# Tuning a minibinder against a cyanobacterial protein

The surface this binder covers consists of a leucine-rich helix, a neighboring strand that runs from aromatic residues to acidic ones, and nearby loops. It belongs to a putative restriction endonuclease domain-containing protein from Cyanophyceae.

Target sequence: MTVTTAKWTLEDYHRMIEVGLLYGRQVELLNGEVVEMPPEGPLHAQLSTDAADYLRSLLGEKALVRDAKPITIPETSSEPEPDLAIVQPLRQVYRTRHPYPENVFWVIEEGEH

Starting binder, 86 residues: DDDLEVEIRDRNGNVRTLNLNGDDIDEIKKLLKDEFKKAKKIDDDLAEIVFDFLKMLKSDKDGVKKVVIYIFPNGVVLITFYVDDQ

In silico complex, binder last:
């Protein structure tokens, strides 16, 4: 007998958020699975901050740096929260949806072991 | 010398491991520019900004030991940095 975990759609995940099921938890959706993010230590937090500041100074109006904000990846039922996402500067669009892969230039995050 | 290791995983799964130092700098720049062009990214300026970001990480003596750059078939580039004792 093999046990498999349930997979959640993006619609399921957004509904969980809407009704408050995930309130107070630091999670992301990866390949249909809700996963918890580890707490951030001071070196990681400061490196991310410094990186954001530096990249904003270089990018100007060419791109928007989103700091610890989701991107939505419909193809894999995923909505990760990378440390930084460098995206097309479509500020009004992002009021109603997160960036999709076609909006993303690159993503930066601290790696795990 | 406190070099930053840069591993580049291209869209085909090929892996190159380089160091951000004099002999490897031009190769890293070329690989980034080539991959951004293949990924239909806007221009060489974005590749140069990634390179400048890597130099900033190298200059931070507290921390970053390795960077892995993943280039996905859909054109998204993921940069993962790793710190000592993390």
């Amino acid at each position: 007998m093999t046990v498999t975990t349930a997979k959640w759609t993006l619609e399921d995940y957004h509904r969980m958020i809407e009704v408050g099921l995930l309130y107070g938890r630091q999670v992301e959706l990866l390949n249909g699975e809700v996963v918890e993010m580890p707490p951030e230590g001071p070196l990681h937090a400061q490196l991310s901050t410094d990186a954001a500041d530096y990249l904003r100074s270089l990018l100007g109006e060419k791109a928007l740096v989103r700091d610890a904000k989701p991107i939505t990846i419909p193809e894999t039922s995923s909505e990760p929260e990378p440390d930084l996402a460098i995206v097309q500067p479509l500020r009004q669009v992002y009021r109603t949806r997160h960036p999709y892969p076609e909006n993303v230039f690159w993503v930066i995050e601290e790696g795990e072991h | 010398d406190d070099d930053l290791e840069v591993e580049i995983r291209d869209r085909n799964g090929n892996v190159r491991t380089l160091n951000l130092n004099g002999d490897d700098i031009d190769e890293i720049k070329k690989l980034l520019k080539d991959e951004f062009k293949k990924a239909k990214k806007i221009d060489d300026d974005l590749a140069e900004i990634v390179f400048d970001f890597l130099k900033m990480l190298k200059s931070d003596k507290d921390g970053v030991k390795k960077v892995v750059i993943y280039i996905f078939p859909n054109g998204v580039v993921l940069i993962t940095f790793y710190v000592d004792d993390q």

The binder's fourth strand forms backbone hydrogen bonds with target V107, E109 and G111, while its second helix lies against the target helix, F105 and W106. Every structure here, and every verdict on binding, is computed rather than measured. Each mutant is built on the best design so far, called the baseline, and mutations always refer to the binder.

Mutant 1. F81V shrinks a fourth-strand residue that touches target L47, I108, E109 and E110. Predicted affinity stands level with the baseline's, so the mutation is not kept. Valine gives up that packing but retains both backbone hydrogen bonds, which may matter more than the ring.

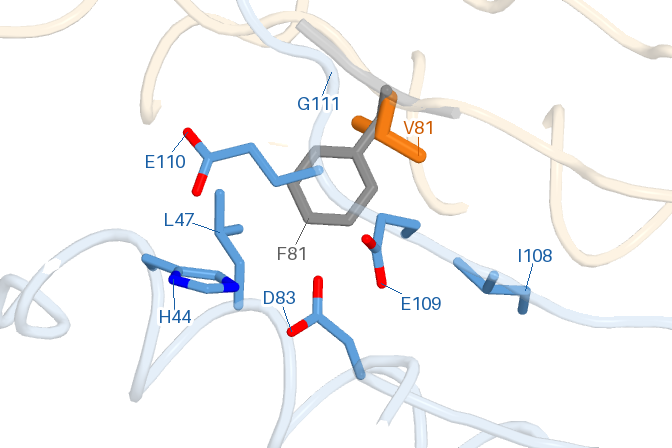
F81V, with the old side chain gray, the new one orange, and target residues including L47, I108 and E110 blue. These views use one predicted model apiece and draw its polar contacts as dashes; a bond that most other predictions lack is treated as absent in the text.

Mutant 2. K41R, D52A and V83A replace residues that contact the target's V104 backbone, Y54 and L43, respectively. Once they are made, the binder is expected to grip about as tightly as the baseline, which stays. Arginine loses the hydrogen bond to V104, but both alanines still reach their partners.

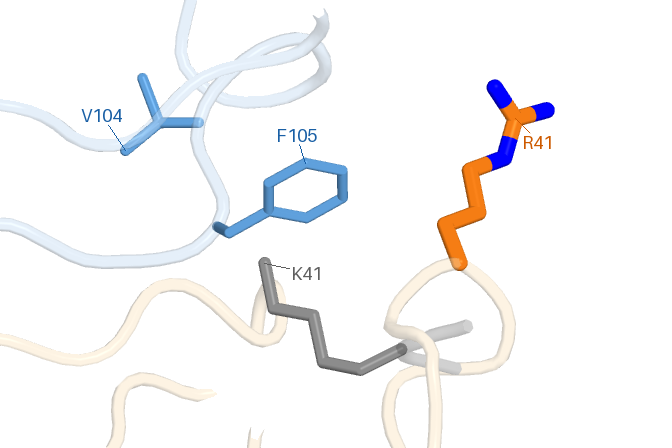
K41R beside target V104 and F105.

Mutant 3. F53V trims a helix residue nestled against target A51, L55, W106 and I108, while V76L and V77L enlarge strand residues resting on P101 and W106. With these changes, predicted affinity falls sharply, and the mutant is dropped. Valine reaches only target Y54 and L55. Losing a ring that spans the target's helix and strand is a plausible cause, though the leucines may contribute.

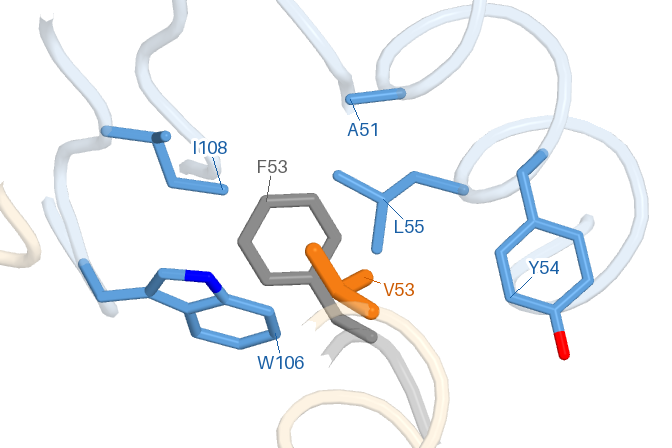
F53V among target A51, Y54, L55, W106 and I108.

Mutant 4. M56E alters a helix residue lying against target A51 and Y54. It comes with two loop mutations, D43E (no stable contact) and N74Q (grazing target P101). Honestly, the modeled mutant looks like a step backward and is set aside. Binder Q74 gains a hydrogen bond to target E75, while E56 keeps only Y54. A negative charge may sit poorly near target D50, but that change is not isolated.

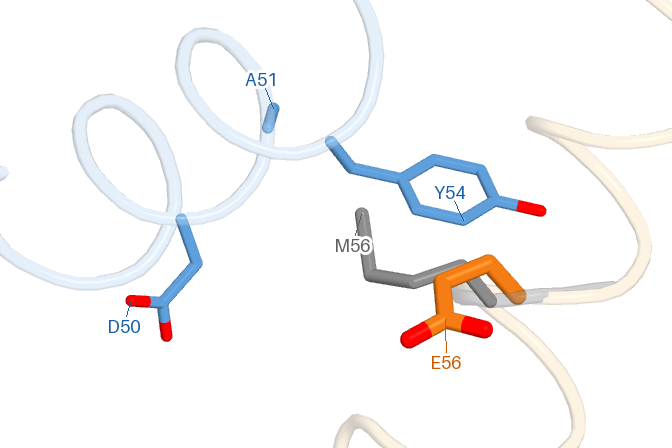
M56E near target D50, A51 and Y54.

Mutant 5. I42V, D43L and D62I change loop residues that, in turn, rest on target F105, have no regular partner, and brush target L43. As modeled, they appear to leave binding unaffected, and none is kept. The leucine reaches target K62 and F105, and the isoleucine target L43 and L47. Valine's weaker contact with F105 may offset these gains.

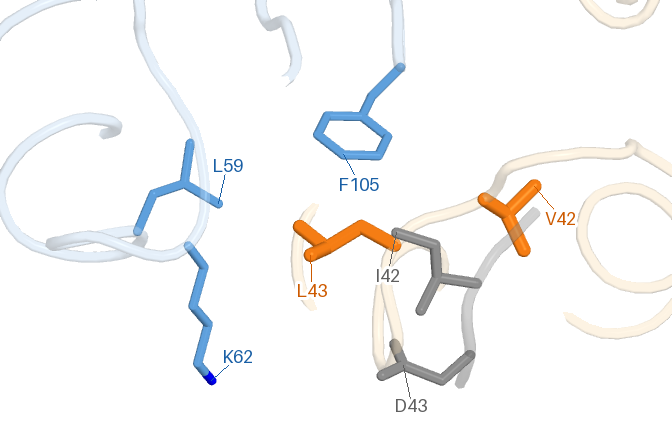
D43L and I42V near target L59, K62 and F105, with the old binder overlaid on the new pose.

Mutant 6. L78I reshapes a strand residue lying on target V107 and E109. In silico, it should not appreciably alter affinity, so leucine stays. Isoleucine touches the same pair, suggesting that the branch point matters little.

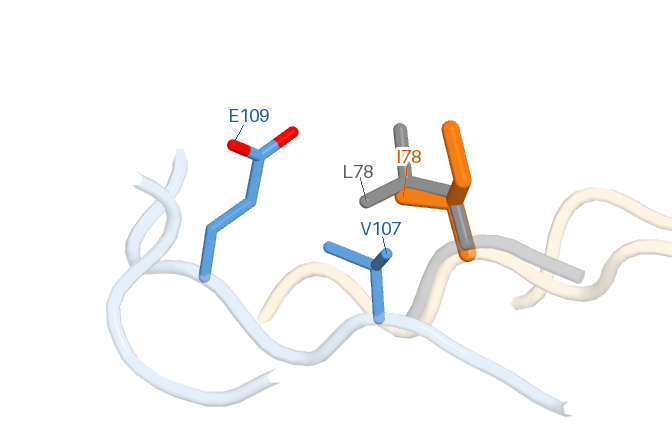
L78I beside target V107 and E109.

Mutant 7. I42G and D52W change residues touching target F105 and Y54, and L78H changes the partner of V107 and E109. Computed affinity stands about level with the baseline, which remains. Glycine and tryptophan only skim the target, and histidine keeps just V107, so the original side chains seem dispensable.

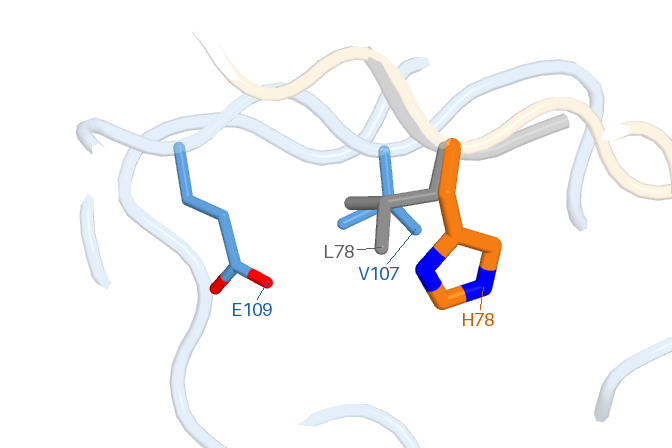
L78H beside target V107 and E109.

Mutant 8. I49A and V50Y join F81L. Binder I49 touches target L58 and L59, V50 meets W106, and F81 covers L47 and I108 through E110. Once these are made, the predicted grip is about as tight as before, and the baseline holds. Alanine keeps L58, tyrosine W106, and leucine I108 plus the backbone bonds. Gains and losses could be canceling.

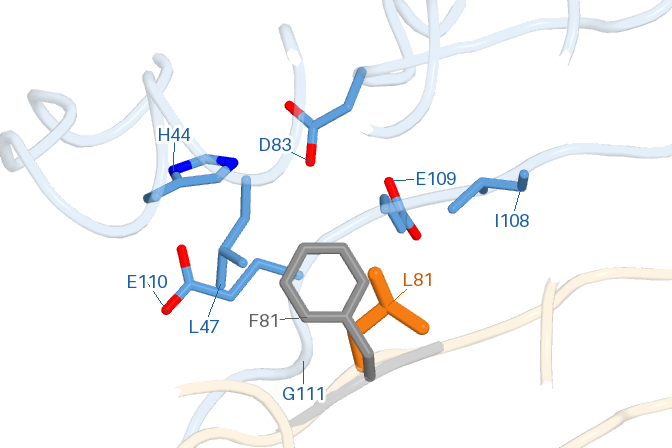
F81L near target L47, I108, E109 and E110.

Mutant 9. V50Y, N74F and V83Y put rings at positions that touch target W106, graze P101 and touch L43, respectively. The binder's predicted affinity falls, and all three are discarded. Binder Y50 still meets W106, F74 finds no lasting partner, and Y83 adds target L47 and E110. These contacts do not explain the decline.

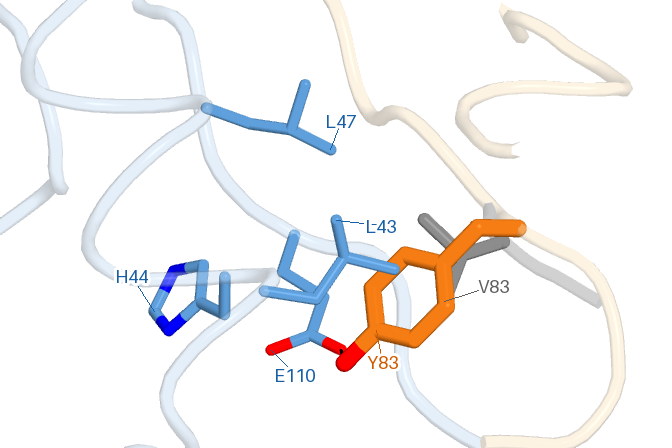
V83Y among target L43, H44, L47 and E110.

Mutant 10. G75P and V76A alter the start of the fourth strand, which brushes target F105 and rests on P101, while Q86N alters a terminus grazing E110. This mutant looks like a step backward in the prediction and is dropped. Alanine loses P101, and asparagine has no stable contact. Proline, with its constrained backbone, may also strain the strand.

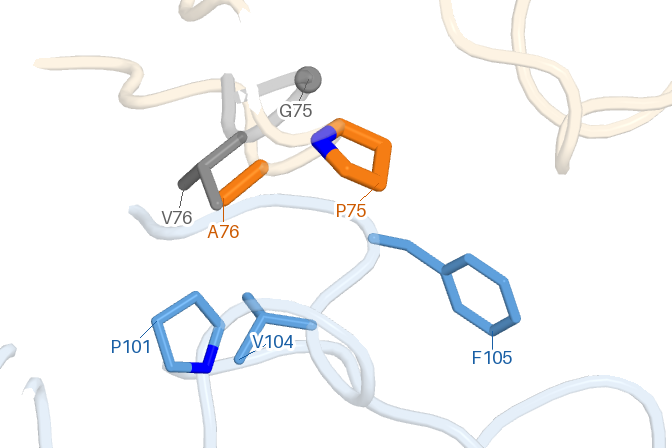
V76A and G75P near target P101, V104 and F105.

Mutant 11. V50A shortens a helix residue that presses on target W106. As modeled, it appears to enhance binding, and it becomes the baseline. Alanine still touches W106, binder D45 now nestles against target K62, and binder I79 loses I108. The smaller side chain may let the helix settle differently, though the contacts offer no clear explanation.

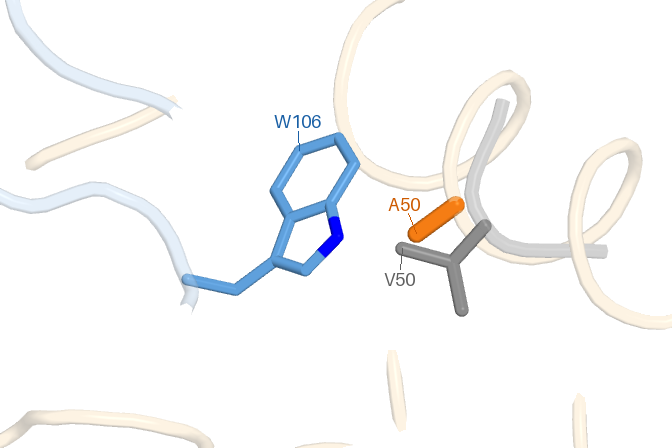
V50A beside target W106.

Mutant 12. F81L, now alone, replaces the ring covering target L47 and I108 through E110. In silico, affinity should hardly change, so phenylalanine stays. Leucine's packing narrows to I108, but the backbone bonds survive, again suggesting that they do the main work here.

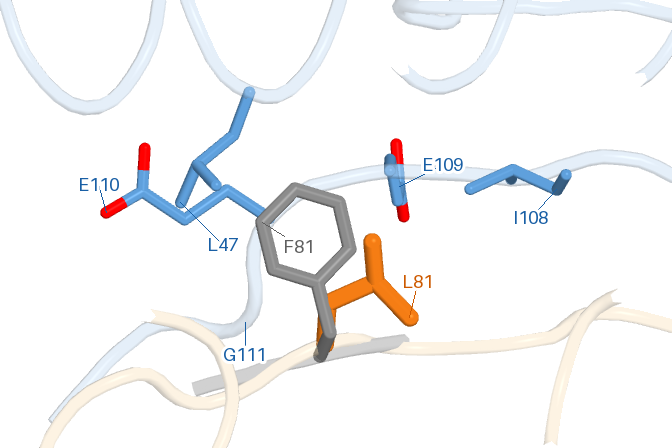
F81L with target L47 and I108 through G111.

Mutant 13. M56H changes the partner of target A51 and Y54, D62Y a loop residue skimming L43, and L78K a strand residue on V107. Predicted affinity stands above the baseline's, and all three carry forward. Histidine keeps Y54 and lysine keeps V107. Tyrosine lies against target L47 and D50 and hydrogen-bonds to the backbone of D50 and A51. That could anchor the loop, but the credit belongs to the trio.

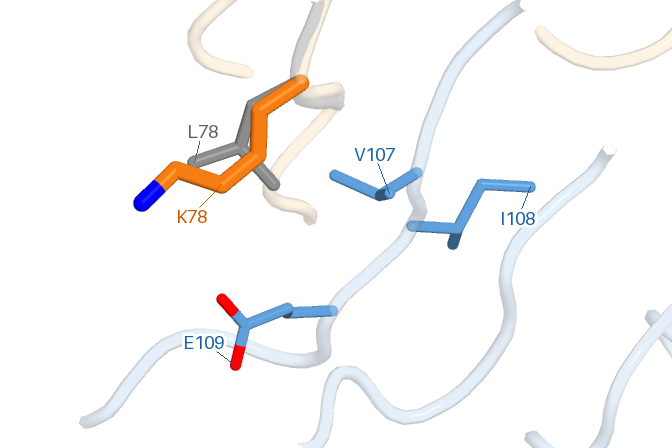
L78K beside target V107, I108 and E109.

Mutant 14. I71K changes a third-strand residue with no regular target contact, while I79L and F81L change those on target W106 and I108 through E110. Once they are made, the binder is expected to grip more loosely, so the baseline stands. The strands stay paired, but binder L81 packs only against I108, and Y62 loses its bond to target A51. Since F81L alone was neutral earlier, suspicion leans toward the other two or the combination.

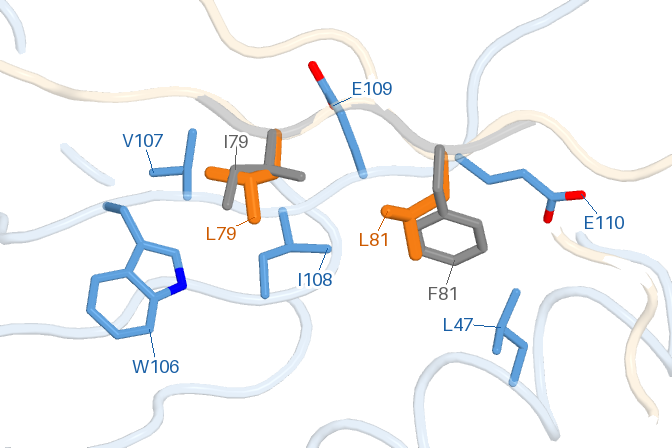
F81L and I79L near target L47, W106 and I108.

Mutant 15. F81S puts a small polar residue where the ring meets target I108, E109 and E110. Predicted affinity holds steady, and the baseline is unchanged. Serine hydrogen-bonds to target E110 and the G111 backbone, and backbone pairing extends to E112, perhaps making up for the lost packing.

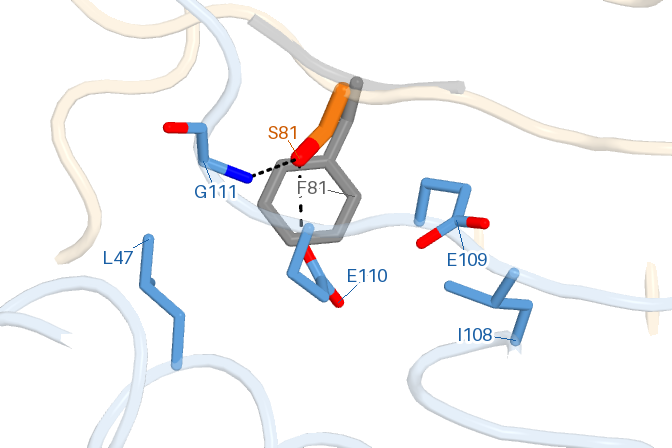
F81S near target I108, E109, E110 and G111.

Mutant 16. K55L swaps a second-helix lysine that has no consistent target contact. Honestly, the prediction looks like a wash, and lysine stays. The leucine finds no partner either, which probably explains the result.

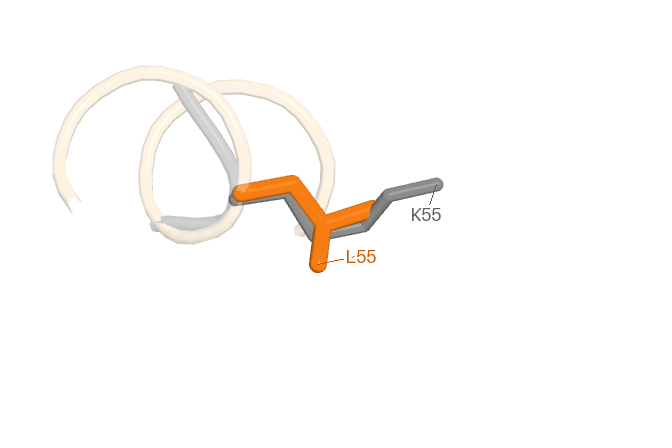
K55L, with no target residue close enough to draw.

Mutant 17. K40Y changes a first-helix residue without a stable partner, L46M one resting on target F105, and T80D one skimming E109 through G111. As modeled, the set appears to impair binding and is dropped. Tyrosine hydrogen-bonds to the backbone of target P101 and V104, and methionine adds L59 and K62, yet binder D45 stops packing against K62. Aspartate beside the acidic target E109 may also carry a cost.

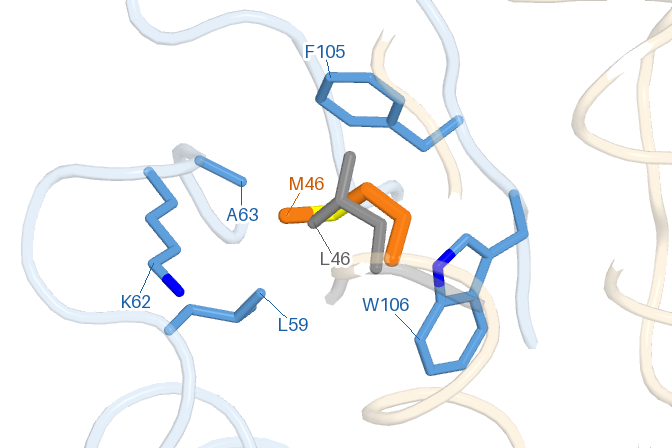
L46M among target L59, K62, F105 and W106.

The best design is mutant 13, which carries V50A, M56H, D62Y and L78K and is predicted to bind far better than the start.

Final sequence: DDDLEVEIRDRNGNVRTLNLNGDDIDEIKKLLKDEFKKAKKIDDDLAEIAFDFLKHLKSDKYGVKKVVIYIFPNGVVKITFYVDDQ

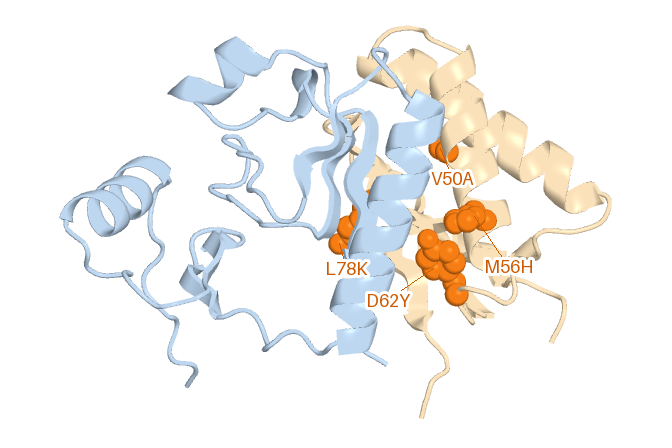
The final complex, with the target pale blue, the binder pale orange, and side chains that differ from the start as orange spheres.

The predictions favor a binder that pairs a strand with target V107, E109 and G111 through the backbone of positions 77, 79 and 81. Side chains there are partly negotiable: position 81 accepts phenylalanine, valine, leucine or serine, and neighboring 78 takes hydrophobic or polar residues. Alongside the strand, they favor a hydrophobic face, with binder F36, V77, I79 and a small alanine at 50 around target W106, L46 on F105, and an aromatic F53 bridging target L55 and I108. Tyrosine at 62, reaching the target helix, is favored together with histidine at 56 and lysine at 78.

The warnings come from combined mutations, so they are tentative: avoid shrinking binder F53, disturbing the strand's start at 75 and 76, or placing acids at 56 and 80 near the target's own. Adding bulk just to make more contacts does not reliably raise predicted affinity.